# Nanobody design against a Methylomonas GGDEF domain protein

The target is a GGDEF domain-containing protein from Methylomonas.

Target sequence: MDIDRFKRINDSYGHIIGDNVIKFVASLMCQFAFPHHHVARYGGEELAIIMPDTTLEEAREICENIRAAMEKSHLRRKANNEVIGIVTISIGIARLQCGENVENFIIRADKALYQAKENGRNRVVC

Starting nanobody, numbered sequentially: EVQLVESGGGLVQPGGSLRLSCAASGRTSDVYRMGWYRQAPGKGRELVAGILRNKDITGYADSVKGRFTISRDNAKNTLYLQMNSLRPEDTAVYYCAFLASSDDGYFDLPKQYWGQGTLVTVSS

Here is the predicted structure of the unmutated complex.
Amino acid sequence: MDIDRFKRINDSYGHIIGDNVIKFVASLMCQFAFPHHHVARYGGEELAIIMPDTTLEEAREICENIRAAMEKSHLRRKANNEVIGIVTISIGIARLQCGENVENFIIRADKALYQAKENGRNRVVC
Amino acid sequence: EVQLVESGGGLVQPGGSLRLSCAASGRTSDVYRMGWYRQAPGKGRELVAGILRNKDITGYADSVKGRFTISRDNAKNTLYLQMNSLRPEDTAVYYCAFLASSDDGYFDLPKQYWGQGTLVTVSS
């Protein structure tokens, strides 16, 4: 997962606000995750969810629910209730294939994420 | 605003079964995900089972997998937890939780709505 237009948020509102947006997205992912799923922050604005024992269709539905929930959210600065607006996320999904090494698995997920951004952001691509 | 009321808790012997229910009222059309959490004495609250509102996609903690079954009836706005083969370590206060859009005025953010909890005691 990647937060859409995150550099604009940092440039417009500063890194403290940007960090709070990341925390909100991570919290949302944790709330949608099932007990056997693992949410991790992966670099600055990159977030990952690992879904053992989950089919591709199940992962797609969970990710679409997260994307839709984020799209419906209106984010505000805590201190003054200033409206930051709607912040969306782009999601790439890959399912581990038989015999696939970790590097190729991650590359396929990242390629799907890149495709989500290229297709206009605010979407899930498998 | 979503209000949640759990029922079905009680005292049961090891190996027994209970069915928990969670009745939801208020604005239930903006619910994304539902779940059952439990909190044993002196421990943190843990998610034991979850289900999406719009699909029958479920997930369970390893400690309850194969013994507990989560289900829902969207027409009745009710969430269920069937608990079979109960063990003393399942003793806890069980909470239902709905992840839904907020109606807090300034913030239109999804949040967890919680019930009051229902006690399940598994003891010989």
């Amino acid at each position: 997962m990647d937060i859409d237009r995150f550099k604009r948020i940092n440039d417009s509102y500063g890194h403290i606000i940007g960090d709070n947006v990341i925390k909100f997205v991570a919290s949302l992912m944790c709330q949608f995750a099932f007990p056997h799923h693992h949410v991790a922050r992966y670099g600055g604005e990159e977030l990952a969810i690992i879904m053992p024992d989950t089919t591709l269709e199940e992962a797609r539905e969970i990710c679409e629910n997260i994307r839709a929930a984020m799209e419906k959210s209106h984010l505000r600065r805590k201190a003054n209730n200033e409206v930051i607006g709607i912040v969306t996320i782009s999601i790439g999904i890959a399912r581990l294939q038989c015999g696939e090494n970790v590097e190729n698995f991650i590359i396929r997920a990242d390629k799907a994420l890149y495709q989500a951004k290229e297709n206009g952001r605010n979407r899930v691509v498998c | 605003e979503v209000q949640l009321v759990e029922s079905g808790g009680g005292l049961v012997q090891p190996g027994g079964s209970l069915r928990l229910s969670c009745a939801a009222s208020g604005r239930t059309s903006d619910v994304y995900r539902m779940g059952w959490y439990r909190q044993a004495p002196g421990k943190g609250r843990e998610l034991v089972a979850g289900i999406l509102r719009n699909k029958d996609i479920t997930g369970y903690a390893d400690s309850v997998k194969g013994r507990f079954t989560i289900s829902r009836d969207n027409a009745k706005n009710t969430l269920y937890l069937q608990m079979n083969s109960l063990r003393p370590e399942d003793t806890a206060v069980y909470y239902c939780a709905f992840l839904a859009s907020s109606d807090d005025g300034y913030f239109d953010l999804p949040k967890q709505y919680w019930g009051q909890g229902t006690l399940v005691t598994v003891s010989s």

All structures, and all verdicts on how a change affects binding, are computed rather than measured.

## CDR1 and its neighbouring loops

Problem: Round 1 makes D30S+L52N+R53W+D104S across the binder's three CDRs. What happens?

Solution: Predicted affinity is lower, and no reliable pose emerges. D30 formed a salt bridge with target K72, while L52 lay against target F34, E61 and I62. Losing either could matter, but the four changes cannot be separated.

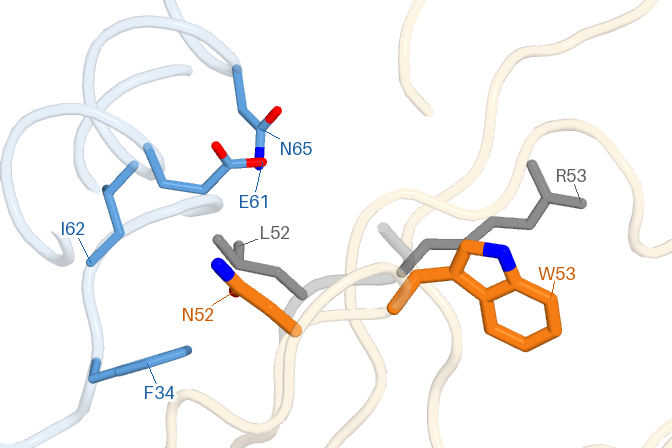
L52N+R53W near target F34, E61, I62 and N65, with old side chains gray, new ones orange and target residues blue. Dashes in these pictures mark polar contacts in a single prediction; the discussion ignores those that don't recur across predictions.

Problem: In round 2, how does Y32W in CDR1 fare?

Solution: Predicted affinity is higher, and this becomes the parent sequence. Tyrosine touched target F32 and A69; tryptophan also reaches A68 and K72. Its broader ring probably covers more of this helical surface.

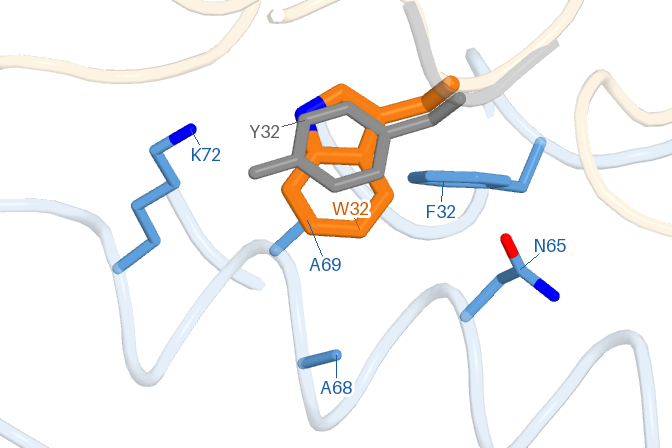
Y32W beside target F32, A68, A69 and K72.

Problem: What follows from R33K+G59A+Y106R+L109R in round 3?

Solution: Predicted affinity is far lower, with no dependable pose. R33 hydrogen-bonded to the backbone of target Q31, Y106 rested on target R77 and K78, and L109 on target F24. Arginines may be ill-suited to those basic and nonpolar neighbours. The parent sequence stays.

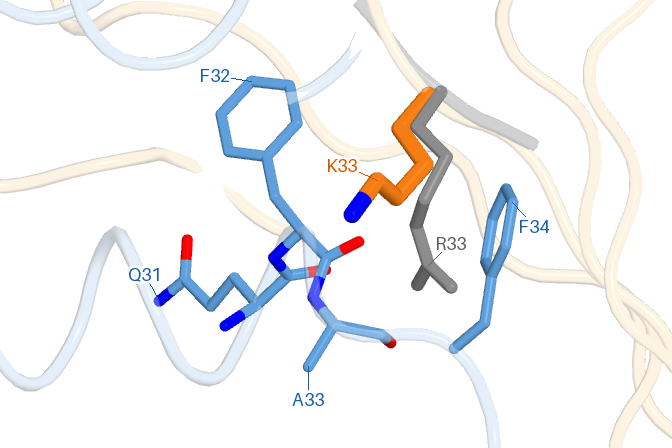
R33K near target Q31, F32 and F34, overlaid on the earlier pose.

Problem: Round 4 tries L109I in CDR3. Does the different branching matter?

Solution: Predicted affinity is essentially unchanged, so leucine stays. Both isomers touch target F24, although binder F107 loses its contact there. Either hydrophobic shape appears acceptable.

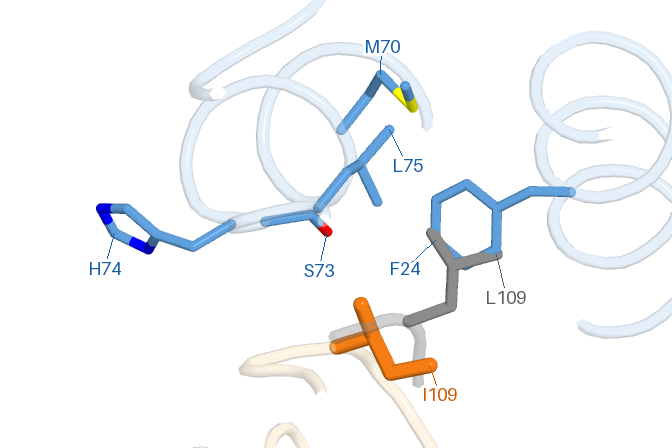
L109I near target F24 and L75.

Problem: What does W32L do in round 5?

Solution: It gives far lower predicted affinity and is discarded. W32 spanned target F32, A68, A69 and K72, whereas leucine yields no trustworthy pose. Hydrophobicity alone seems insufficient without a broad, flat ring.

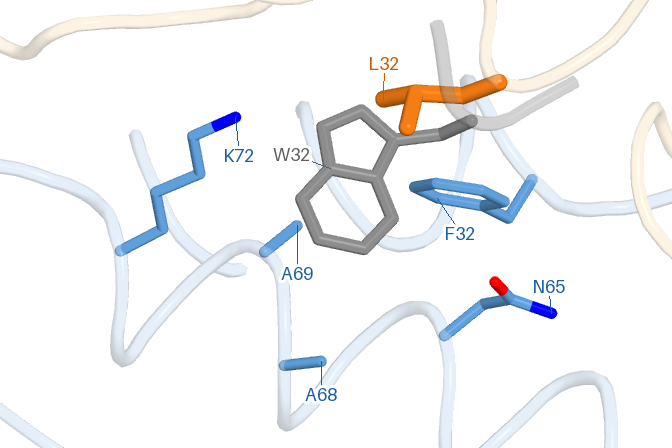
W32L beside target F32, A68, A69 and K72.

## Binder position 33 and the surrounding loops

Problem: Round 6 pairs R33Q+Y106A, in CDR1 and CDR3. What results?

Solution: The pair has higher predicted affinity and is carried forward. Q33 gives up arginine's contact with target F34 but hydrogen-bonds to the backbone of both target Q31 and F32. A106 leaves target R77 and K78, only grazing H74, while binder W32 gains target N65. The neutral amide may suit the backbone better, though neither change is tested alone.

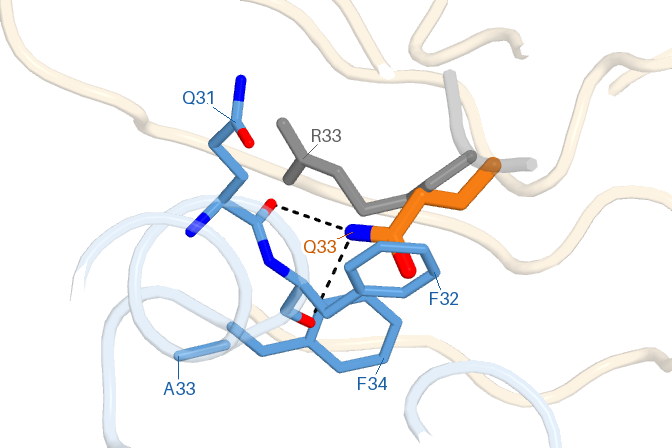
R33Q beside target Q31, F32 and F34.

Problem: How does W32Y+N54S+S101I+F107E perform in round 7?

Solution: Predicted affinity is lower, and the parent sequence holds. S54 gains hydrogen bonds to target E61 and N65, and I101 adds target A69 and S73. However, Y32 loses target N65, and E107 trades phenylalanine's contacts with target H74, R76 and V83 for K78. Reduced aromatic coverage may outweigh the gains.

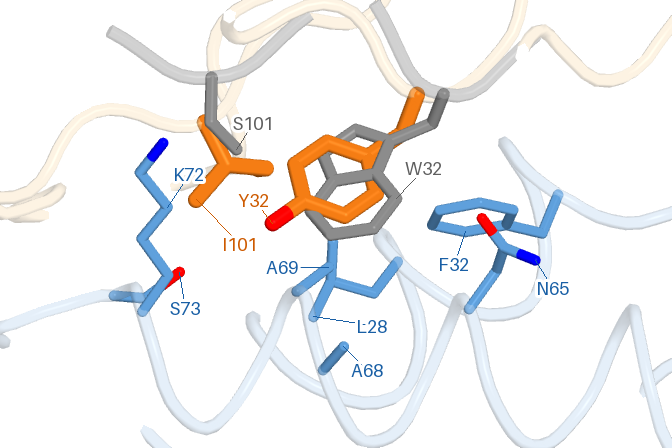
W32Y+S101I near target F32, N65, A69, K72 and S73.

Problem: Round 8 introduces Q33E+L52S+P110Y+K111R. What is the effect?

Solution: The set is rejected, with far lower predicted affinity. The binder adopts a different pose: position 33 moves from target Q31 and F32 to K23, F24 and S27, position 52 from target F34 and I62 to N20, and position 110 from target L28 to around V39. Disturbing several anchors together probably undermines the original fit.

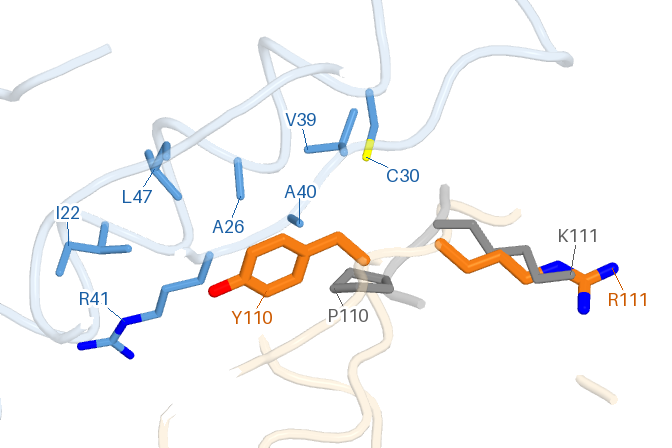
P110Y+K111R near target A26, V39, A40 and R41, with the old binder overlaid on the new pose.

Problem: What about I57V+G59R+L109I+P110L, in CDR2 and CDR3, in round 9?

Solution: Predicted affinity is far lower, no credible pose forms, and nothing is kept. G59 skimmed target F34, P35 and H36, where arginine may not fit. P110 sat on target L28, and replacing its rigid ring may loosen CDR3. Both explanations remain untested.

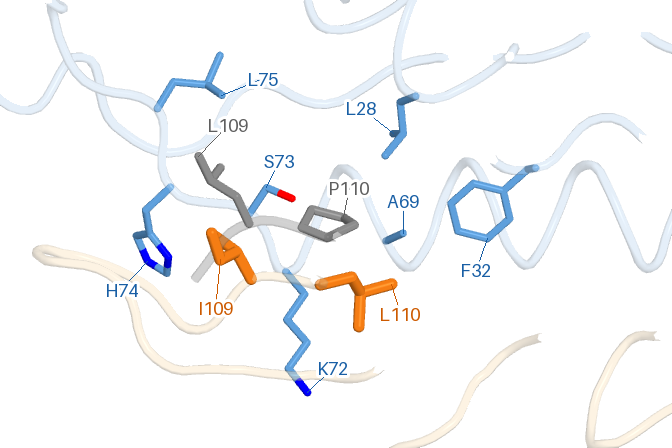
L109I+P110L near target L28, F32 and L75, overlaid on the earlier pose.

Problem: Round 10 combines Q33K+S101V+S102K+L109V. How does it compare?

Solution: Far lower predicted affinity rules it out. K33 still hydrogen-bonds to the target backbone, at Q31 and A33. Position 101 switches from target K72 to A69, and the shorter V109 from target F24 to S27. Losing the F24 contact may hurt, but these modest shifts do not explain so large a drop.

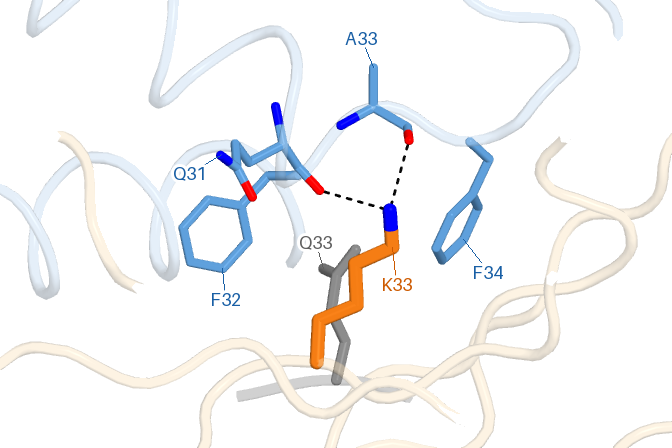
Q33K beside target Q31, F32, A33 and F34.

## Around target K72 and Q31

Problem: What does D30S in CDR1 do alone, in round 11?

Solution: Predicted affinity holds steady, and D30 remains. Its salt bridge with target K72 becomes a serine hydrogen bond, while binder D103 takes over the charge pairing. That compensation may explain the tolerance.

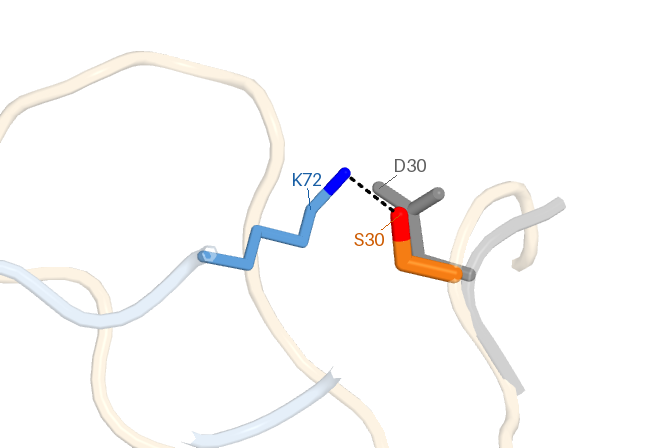
D30S beside target K72.

Problem: In round 12, what comes of L99Q in CDR3?

Solution: Predicted affinity is lower, so leucine is retained. L99 pressed against target Q31 and F32. Glutamine hydrogen-bonds to the side chain and backbone of Q31 but leaves F32. The polar bonds apparently fail to repay the lost nonpolar contact.

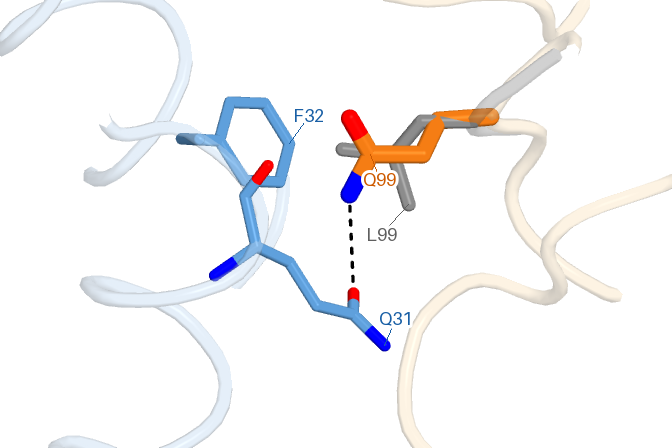
L99Q beside target Q31 and F32.

Problem: Round 13 isolates S101I in CDR3. What happens?

Solution: The variant has lower predicted affinity and is dropped. S101 touched target K72; here isoleucine makes no lasting contact, and binder D30 loses its salt bridge to that lysine. The added bulk may disturb this polar arrangement.

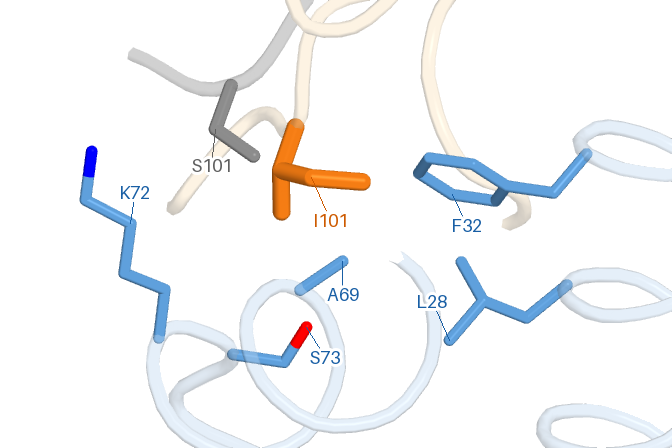
S101I near target A69, K72 and S73.

## CDR2 and the CDR3 backbone

Problem: How does G50P+I57V+A106Y+F107N fare in round 14?

Solution: Predicted affinity is higher, giving a new parent sequence. In CDR2, P50 lies against target F34 and P35, where glycine only brushed F34, and V57 adds target F34 and I62 to E58 and E61. In CDR3, the restored Y106 meets target R76, N107 only skims residues that phenylalanine covered, and D108 gains a backbone hydrogen bond to target S73. Closer packing around F34 plausibly helps, but the credit belongs to the set.

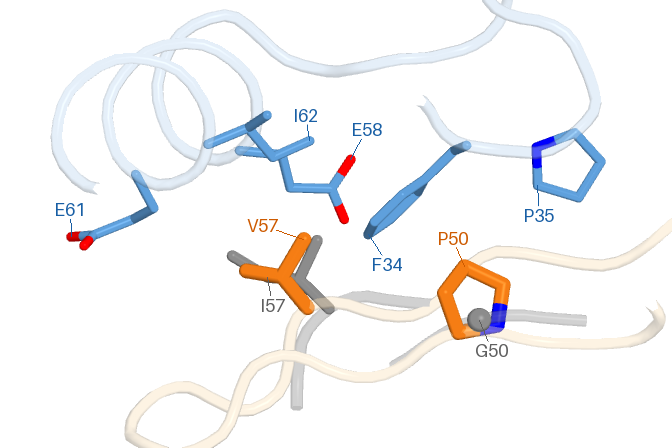
G50P+I57V near target F34, P35, E58, E61 and I62.

Problem: Round 15 lengthens a CDR3 acid with D108E. What is the result?

Solution: The change is adopted, with higher predicted affinity. Position 108 gives up contacts with target F24, H74 and R76 and hydrogen-bonds to S73, backbone to backbone. Binder G105 gains a backbone bond to target H74, and N107 to both S73 and H74. The benefit seems to come from how the loop settles.

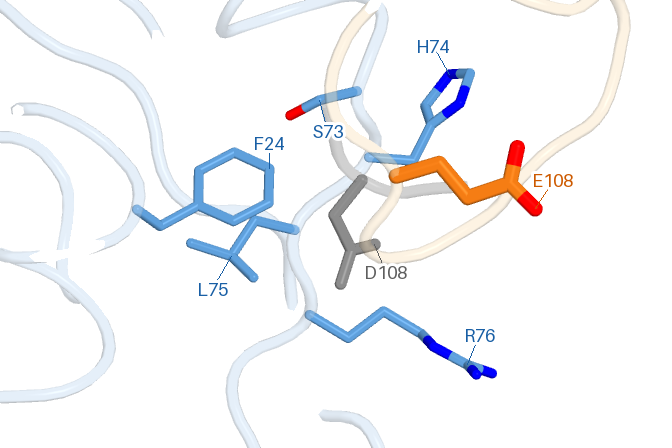
D108E near target F24, S73, H74 and R76.

Problem: What do the CDR3 changes L99Y+D103E bring in round 16?

Solution: Predicted affinity is far lower, and both are discarded. Y99 keeps target Q31 but loses F32, and E103 loses aspartate's faint contact with target K72. Binder E108 also loses its bond to target S73. Tyrosine may be too bulky here, though its role is not isolated.

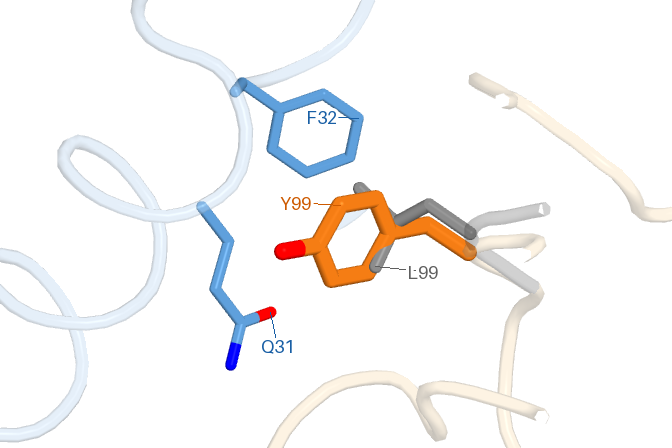
L99Y beside target Q31 and F32.

Problem: In round 17, how does Y106N in CDR3 perform?

Solution: It has far lower predicted affinity, so tyrosine stays. The ring lay against target H74 and R76, while asparagine hardly reaches R76. The pose shifts, costing CDR2 contacts with target F34, P35 and E61. Alanine was acceptable in round 6, so the ring probably matters specifically in this remodelled loop.

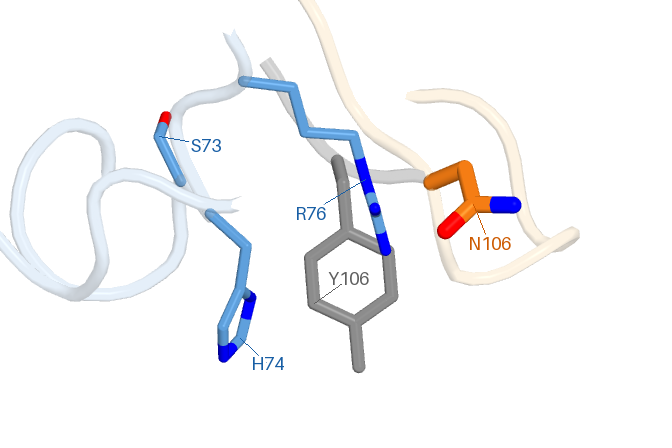
Y106N near target S73, H74 and R76.

Problem: Round 18 tests N107T in CDR3. What follows?

Solution: Predicted affinity is lower, and asparagine is kept. N107 touched target L75 and hydrogen-bonded to the backbone of S73, H74 and R76. Threonine retains only the H74 bond, and binder E108 loses its bond to target S73. Threonine's branching may distort the backbone pairing.

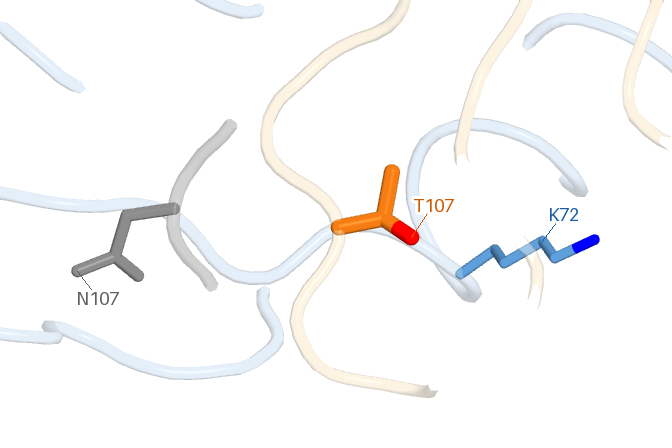
N107T with target K72, the old binder overlaid on the new pose.

## What this target wants from a binder

The best design is the round 15 sequence, with far higher predicted affinity than the start and a confidently modelled interface. It carries Y32W+R33Q+G50P+I57V+F107N+D108E.

Final sequence: EVQLVESGGGLVQPGGSLRLSCAASGRTSDVWQMGWYRQAPGKGRELVAPILRNKDVTGYADSVKGRFTISRDNAKNTLYLQMNSLRPEDTAVYYCAFLASSDDGYNELPKQYWGQGTLVTVSS

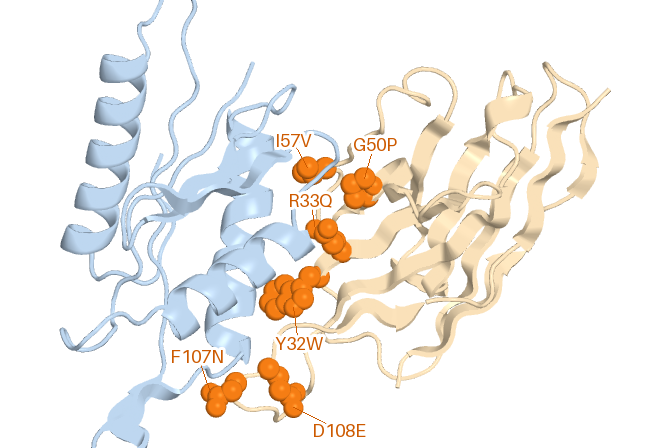
The final complex, with the target pale blue, the binder pale orange and side chains differing from the start as orange spheres.

The predictions favor tryptophan at binder position 32, covering target F32 and the helix from N65 to K72. They also favor nonpolar residues beside the target's hydrophobic patches: binder L99 on F32, leucine or isoleucine at 109 on F24, and P110 on L28. Binder Q33 beside target F32, and P50, L52 and V57 around target F34, are supported only by combined changes.

Along target S73 to R76, the predictions favor binder Y106, N107 and E108, combining an aromatic contact with backbone hydrogen bonds. Near target K72, they prefer a small serine at 101 and accept aspartate or serine at 30.

They disfavor shrinking W32, making L99 polar, putting isoleucine at 101, and replacing Y106 or N107 in the final loop with asparagine or threonine, respectively. Extra hydrogen bonds did not make up for lost nonpolar packing at position 99.